# Fitting an antibody to ribosomal protein uL29

An arginine, with a long, partly greasy stem and a positively charged tip, projects from a helix lined with glutamates. It belongs to our target, large ribosomal subunit protein uL29 from Candidatus Jorgensenbacteria.

Target sequence: MKKKDLHAYREKPIPEIEKEIRESRARLEVLTFDLAGGKVKNIREVRAVKKTIAQLLTLRQARGGGGEQH

The binder is an antibody Fv, with its heavy and light chains each numbered sequentially.

Starting sequences: VH: QVQLQQSGAELARPGASVKLSCKASGYFYIFAYMQWLKQRPGQGLEWIGAISLHDDSTKFTQKFKDKATLTADKSSTTAYMQLSSLASEDSAVYYCARSGGYPDYFDYWGQGTTLTVSS VL: QAVVTQESALTTSPGETVTLTCRSSTGAITAGNYANWVQEKPDHLFTGLIGGTSNRVPGVPARFSGSLIGDKAALIITGAQTEDEAIYFCALDYNDVGVFGGGTKLTVL

Folding the sequences together gives this model.
Amino acid sequence: MKKKDLHAYREKPIPEIEKEIRESRARLEVLTFDLAGGKVKNIREVRAVKKTIAQLLTLRQARGGGGEQH
Amino acid sequence: QVQLQQSGAELARPGASVKLSCKASGYFYIFAYMQWLKQRPGQGLEWIGAISLHDDSTKFTQKFKDKATLTADKSSTTAYMQLSSLASEDSAVYYCARSGGYPDYFDYWGQGTTLTVSS
Amino acid sequence: QAVVTQESALTTSPGETVTLTCRSSTGAITAGNYANWVQEKPDHLFTGLIGGTSNRVPGVPARFSGSLIGDKAALIITGAQTEDEAIYFCALDYNDVGVFGGGTKLTVL
């Protein structure tokens, strides 16, 4: 996800972020299945989807943390 | 649940430009495409082009390559189509439609924006 | 440049199975054309039905199915209902450029 888009997502409602994570995970499952079958045309999409999921998970944790530390 | 709300009817003169909007209520789904279509009275659908909500890349039918410009704003979850050098043949109803993930299908549709180009 | 061709009109009856077809001017339709089916009801009410040849959009009734039959893409309505009276568009993908057919007017009598 581009830096400007990631910044825009910091202000989105948590339910919207969670929907984006769920849809991105569903997309990744389909791409992974097609890659195993030799049908995935663009490995860059797999990498982009994985990066986006990681970014969105970090955003959700930062907003849901309420001062929580690890 | 996503709904696509398009901007209101437009009246323009030949040679002008117009910018049509398509706002998603709810989430945008960053790996989707926003597609744009044209329907003239009594005719079927004509595909104009699409914008990737992930990287803002665009594809167009050759006919619209120099006519249309597509953009998207993820913060407002709004997609835009600008039509330039308007002529009478540009009078039509214009739709936005989202093609969701893989496999590619049209899962949400806007209500359409009527554009009238007259002298 | 590609032309997508559909039947201009079809008539069926409630409870019957009807098949709408979609043909490409470039040759046989394959999975790589990602055939899409879209329904238009009065007052420009558009609903996506099928994408990627056979994948039903969530919420679309199970009586709608899609497949490849010979060289064509097909939309199959198993047990047509009166509310299925509509115009049905096929769209094909040619290297990320979409092309719509002229639409099939389905009458359910």

Every structure and outcome here is computed, and no binding has been measured. Each round is compared with the parent sequence, the best design up to that point.

## Round 1

Q: What follows from heavy F to Y at position 31, D to I at 56 and G to E at 101?

A: Predicted affinity falls. The mutations span all three heavy loops, but neither the start nor this variant docks reliably, so contacts cannot explain the drop. The parent stays.

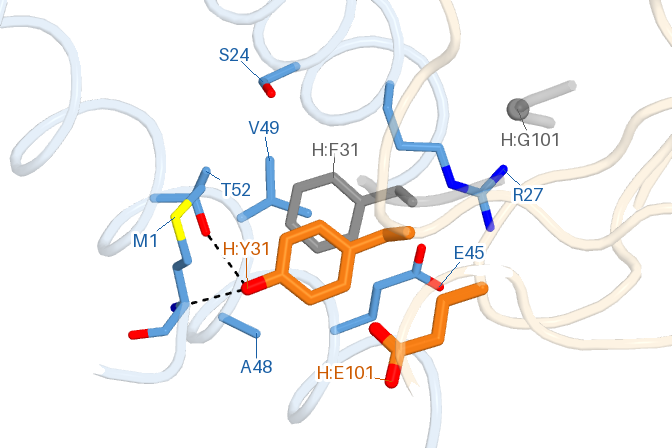
Heavy F to Y at 31 and G to E at 101, with old side chains gray, new ones orange, and target residues including R27, A48 and V49 blue. Only one of the repeated predictions is pictured each time, with dashes for its possible hydrogen bonds; the text follows the consensus of the predictions, so the two can differ.

## Round 2

Q: What does heavy G to Y at position 101 do alone?

A: It lowers predicted affinity and is dropped. A bulky ring replaces a flexible glycine in CDR-H3, and the antibody still has no dependable placement.

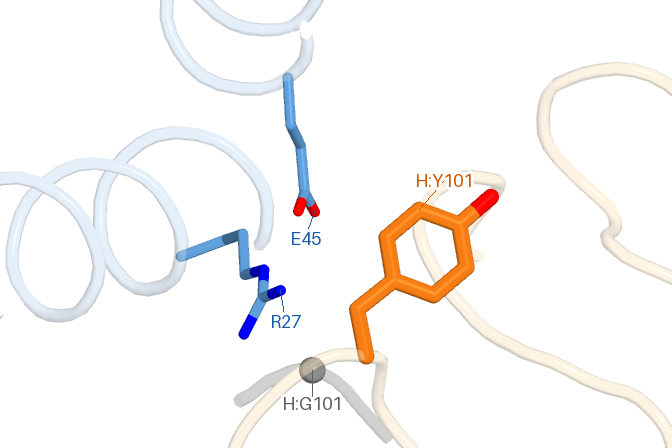
Heavy G to Y at 101 with target R27 and E45, the old binder overlaid on the new pose.

## Round 3

Q: How does light Y to R at position 34 fare?

A: Predicted affinity is about level, so the parent stays. A positive charge in CDR-L1 leaves the docking uncertain.

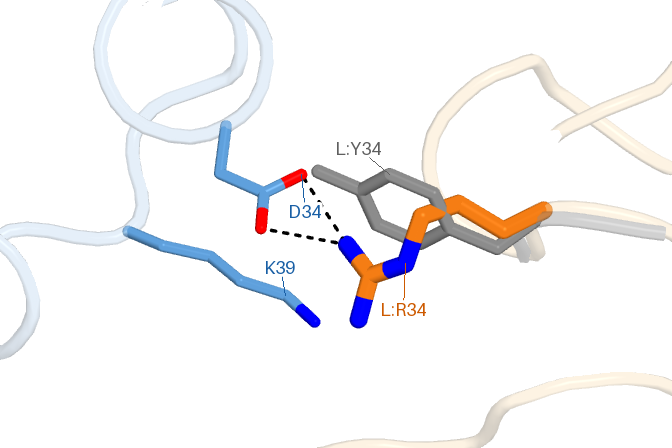
Light Y to R at 34 with target D34 and K39, the old binder overlaid on the new pose.

## Round 4

Q: What about heavy F to Y at position 31 by itself?

A: Predicted affinity falls, and heavy F31 remains. The mutation adds only a hydroxyl in CDR-H1, but without a trustworthy pose its cost cannot be traced to a contact.

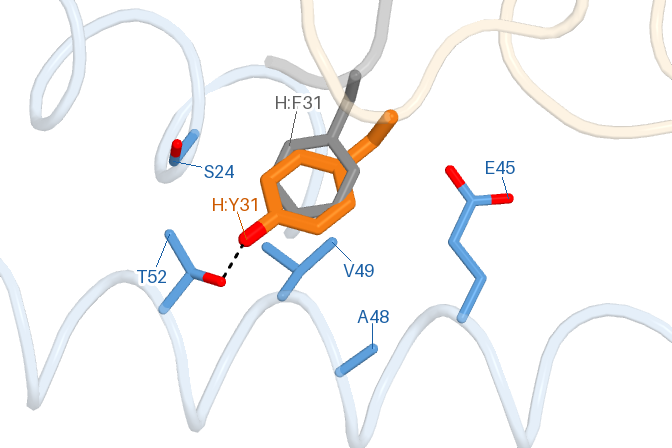
Heavy F to Y at 31, with target A48, V49 and T52.

## Round 5

Q: What comes of heavy Y to F at position 27, F to V at 31 and Y to F at 102?

A: Predicted affinity hardly moves. Removing hydroxyls and shrinking a hydrophobic side chain yields no settled pose, and nothing is kept.

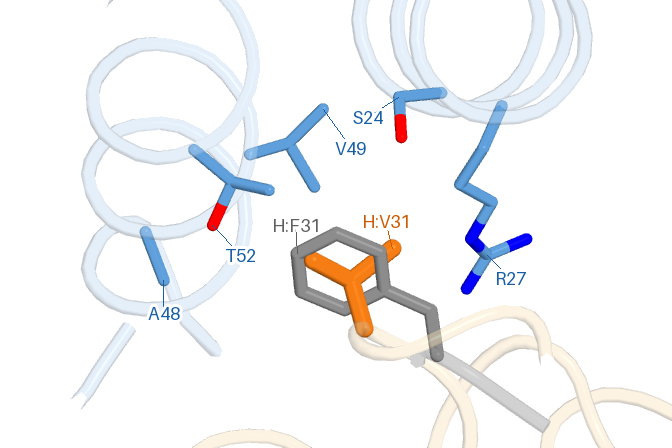
Heavy F to V at 31, with target A48, V49 and T52.

## Round 6

Q: How do heavy Y to F at position 29, I to W at 30 and H to W at 54 fare?

A: Predicted affinity rises, and a well-defined pose appears. In CDR-H1, heavy F29 lies against target E20, E23, S24 and R27. Heavy W30 rests on target M1 and D5, while its backbone hydrogen-bonds to target E20. In CDR-H2, heavy W54 covers target E45 and A48.

Charged side chains have carbon stems, which probably give these rings a surface to lean on. No single mutation can take the credit, and all three enter the parent sequence.

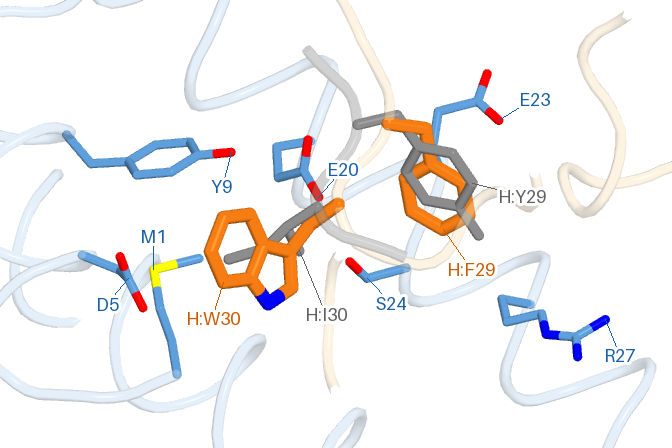
Heavy Y to F at 29 and I to W at 30, with target M1, D5, E20, E23 and R27.

## Round 7

Q: What happens with heavy Y to N at position 27?

A: Predicted affinity falls sharply. Heavy Y27 lies along target E16, K19, E20 and E23 and hydrogen-bonds to E20. With asparagine the pose becomes unreliable, probably because a short amide cannot span that stretch of helix. Tyrosine stays.

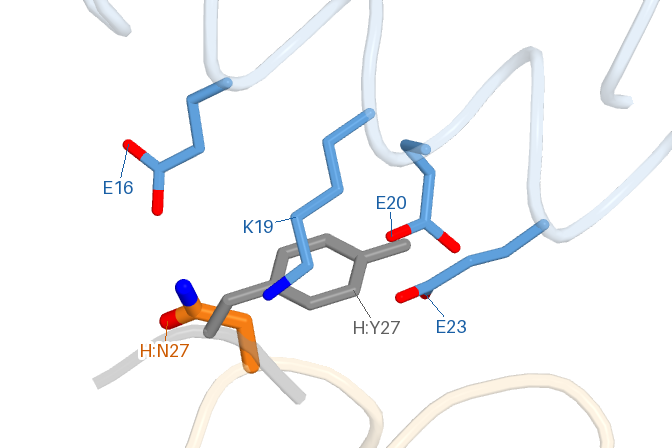
Heavy Y to N at 27, with target E16, K19, E20 and E23.

## Round 8

Q: What do heavy P to H at position 103 and light V to I at position 57 do?

A: They raise predicted affinity, and both are kept. Neither position holds a consistent target contact, before or after. Elsewhere, heavy R98 gains a salt bridge to target E23, and the light G32 backbone gains a hydrogen bond to target K39. The benefit may be indirect, through loop shape.

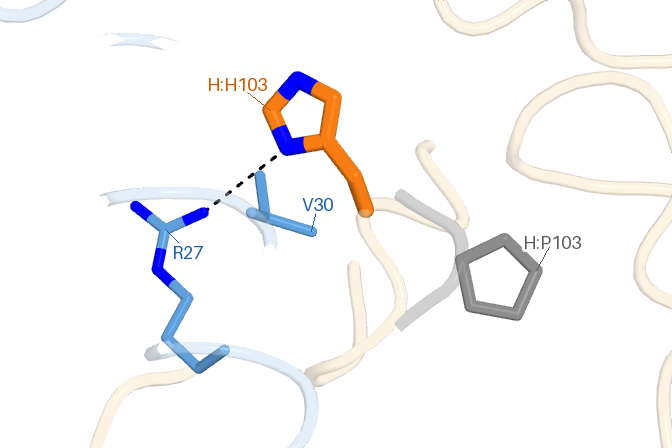
Heavy P to H at 103, with target R27 and V30.

## Round 9

Q: What follows from heavy F to Q at position 31, heavy G to D at 101 and light N to S at 95?

A: Predicted affinity falls steeply, the docking turns uncertain, and the set is discarded. In the parent, heavy F31 sits on target A48, V49 and T52, the heavy G101 backbone hydrogen-bonds to target E23, and light N95 grazes target K39. A polar amide on a largely nonpolar patch could be to blame, as could an acid beside a glutamate.

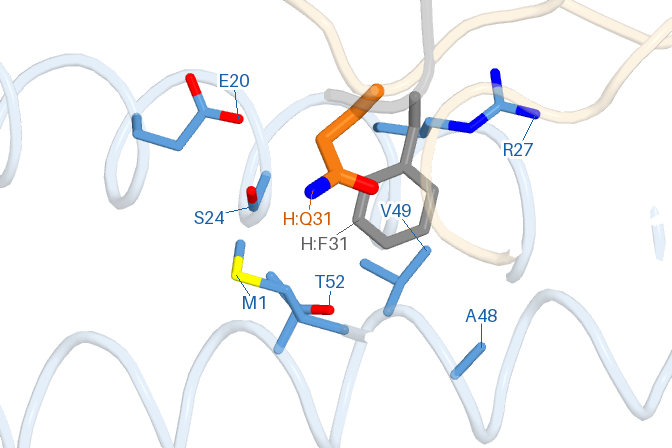
Heavy F to Q at 31, with target A48, V49 and T52.

## Round 10

Q: How does heavy G to S at position 101 fare?

A: Predicted affinity holds about steady, so glycine stays. Where glycine offers a backbone hydrogen bond to target E23, serine nestles against E23, bonds to its side chain and backbone, and reaches target R27 through its own backbone.

Other gains include a salt bridge from heavy K74 to target D5, but the bridge from heavy R98 to target E23 goes. Extra polar contacts may merely repay the cost of shedding water.

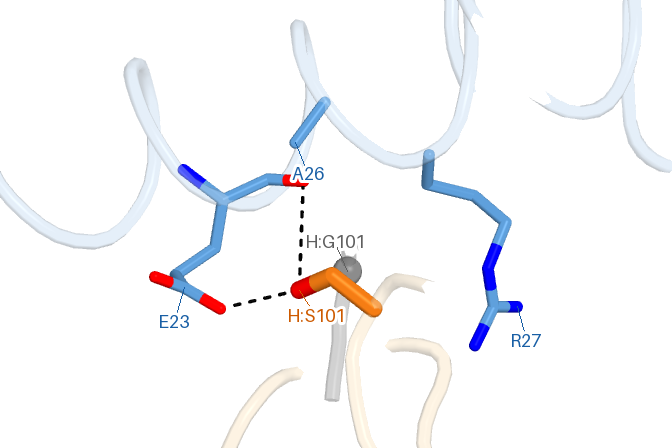
Heavy G to S at 101, with target E23, A26 and R27.

## Round 11

Q: What does heavy L to R at position 53 do?

A: Predicted affinity rises, and the arginine joins the parent sequence. Leucine has no lasting target contact from this CDR-H2 position, and arginine only brushes target Y9. Light D96 gains a salt bridge to target K39, while the heavy R98 and light G32 links from round 8 disappear. This exchange does not clearly explain the gain.

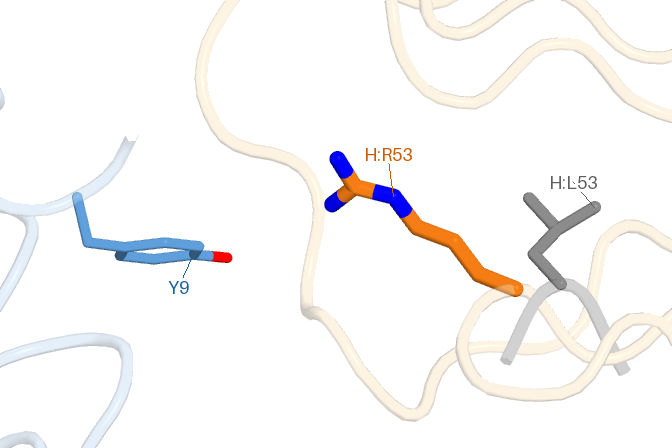
Heavy L to R at 53, with target Y9.

## Round 12

Q: What comes of heavy F to A at position 31 and K to V at 59?

A: Predicted affinity falls a long way, with no reliable pose, and neither mutation is kept. Heavy K59 has no regular partner on the target, so the likelier cause is removing the ring that covers target A48, V49 and T52.

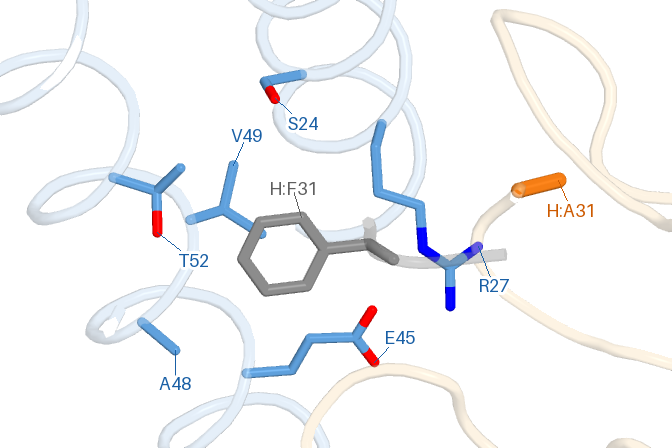
Heavy F to A at 31 with target A48, V49 and T52, the variant overlaid on the parent's pose.

## Round 13

Q: What about heavy D to P at position 55?

A: A large fall in predicted affinity leaves the parent in place. Heavy D55 forms a salt bridge with target R44. Proline removes that charge and may also distort CDR-H2, and the antibody no longer docks convincingly.

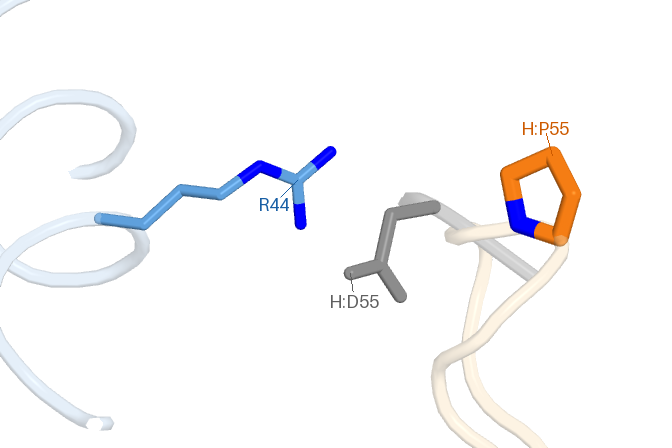
Heavy D to P at 55 with target R44, the variant overlaid on the parent's pose.

## Round 14

Q: How does heavy G to P at position 100 fare?

A: Predicted affinity falls, and glycine stays. A glancing contact shifts from target E23 to R27, but the neighbors lose more. Heavy G101 and H103 give up hydrogen bonds to target E23 and R27, respectively, and heavy Y102 leaves target A26. Proline's rigid backbone probably reshapes CDR-H3.

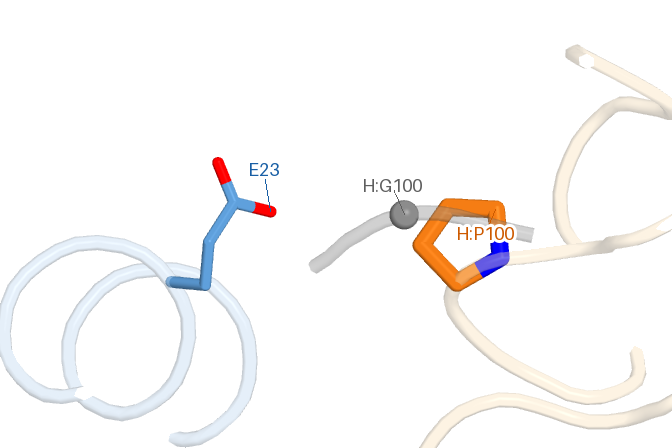
Heavy G to P at 100, with target E23.

## Round 15

Q: What follows from heavy Y to G at position 27, F to H at 28 and G to E at 100?

A: Predicted affinity falls sharply, the pose becomes doubtful, and the set is dropped. In the parent, heavy F28 only skims target Y9 and E20, as heavy G100 does target E23. Given round 7, losing the heavy Y27 ring is the main suspect, though the other mutations may contribute.

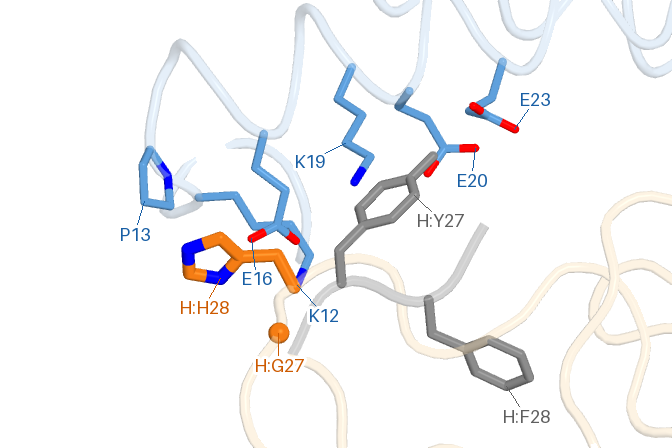
Heavy Y to G at 27 and F to H at 28 with target E16, K19, E20 and E23, the variant overlaid on the parent's pose.

## Round 16

Q: What does heavy Y to D at position 27 do?

A: It greatly lowers predicted affinity and is rejected. No clear pose survives. Aspartate lacks the ring that lies along the helix, and target E16, E20 and E23 probably repel its charge.

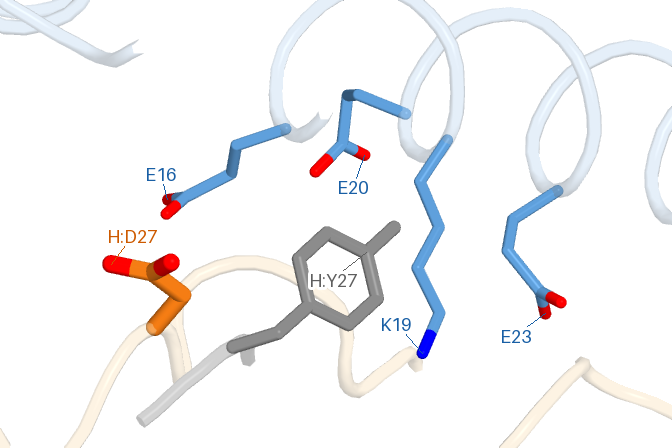
Heavy Y to D at 27 with target E16, K19, E20 and E23, the variant overlaid on the parent's pose.

## Round 17

Q: What happens with heavy G to A at position 101?

A: Predicted affinity rises, and alanine is kept. Glycine's backbone hydrogen-bonds to target E23 and R27. Alanine retains a backbone bond to R27 and tucks against target A26 and R27. Heavy Y102 gains contact with target V30 as light Y34 loses it, heavy F29 leaves target E20, and heavy H103 loses its bond to target R27.

A methyl group seems to suit this spot, perhaps because it adds packing without burying a hydroxyl, although serine's result comes from an earlier parent.

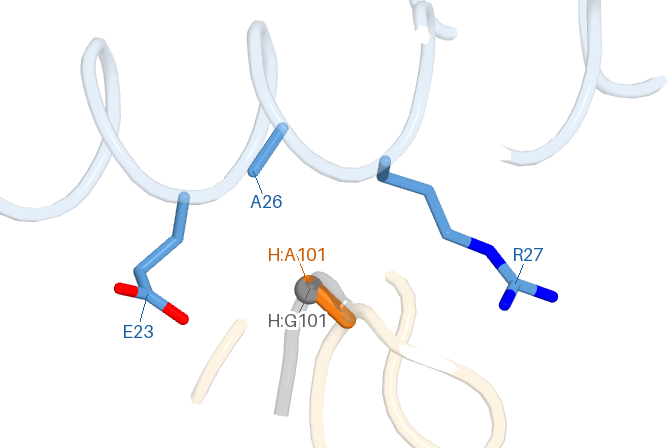
Heavy G to A at 101, with target E23, A26 and R27.

## The resulting design

Round 17 gives the best design, with predicted affinity far above the start. It carries the new residues heavy F29, W30, R53, W54, A101 and H103, plus light I57.

Final sequences: VH: QVQLQQSGAELARPGASVKLSCKASGYFFWFAYMQWLKQRPGQGLEWIGAISRWDDSTKFTQKFKDKATLTADKSSTTAYMQLSSLASEDSAVYYCARSGAYHDYFDYWGQGTTLTVSS VL: QAVVTQESALTTSPGETVTLTCRSSTGAITAGNYANWVQEKPDHLFTGLIGGTSNRIPGVPARFSGSLIGDKAALIITGAQTEDEAIYFCALDYNDVGVFGGGTKLTVL

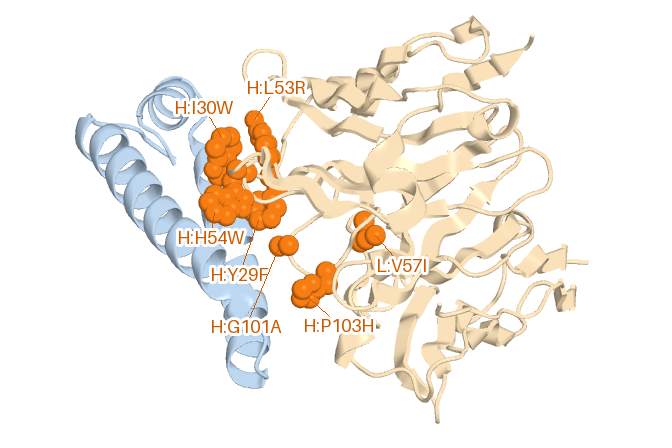
The final complex, with the target pale blue, the binder pale orange, and side chains that differ from the start as orange spheres.

## What this target wants

The predictions favor aromatic rings laid against the target's helices. Heavy Y27 spans the turns from target E16 to E23, and heavy F31 covers target A48, V49 and T52. Heavy F29, W30 and W54, tested only together, add packing around target R27, M1 and E45, respectively.

In CDR-H3, they favor glycine over proline at heavy 100 and a small nonpolar alanine at heavy 101, with heavy Y102 resting on target A26 and V30. Polar partners complete the modelled interface: heavy D55 pairs with target R44, light D96 now pairs with target K41, and heavy H103 and light Y34 hydrogen-bond to target D34.

The predictions argue against small or acidic replacements for heavy Y27 and against proline at heavy 55 or 100. They also favor keeping heavy F31, since no variant that replaces it improves on its parent.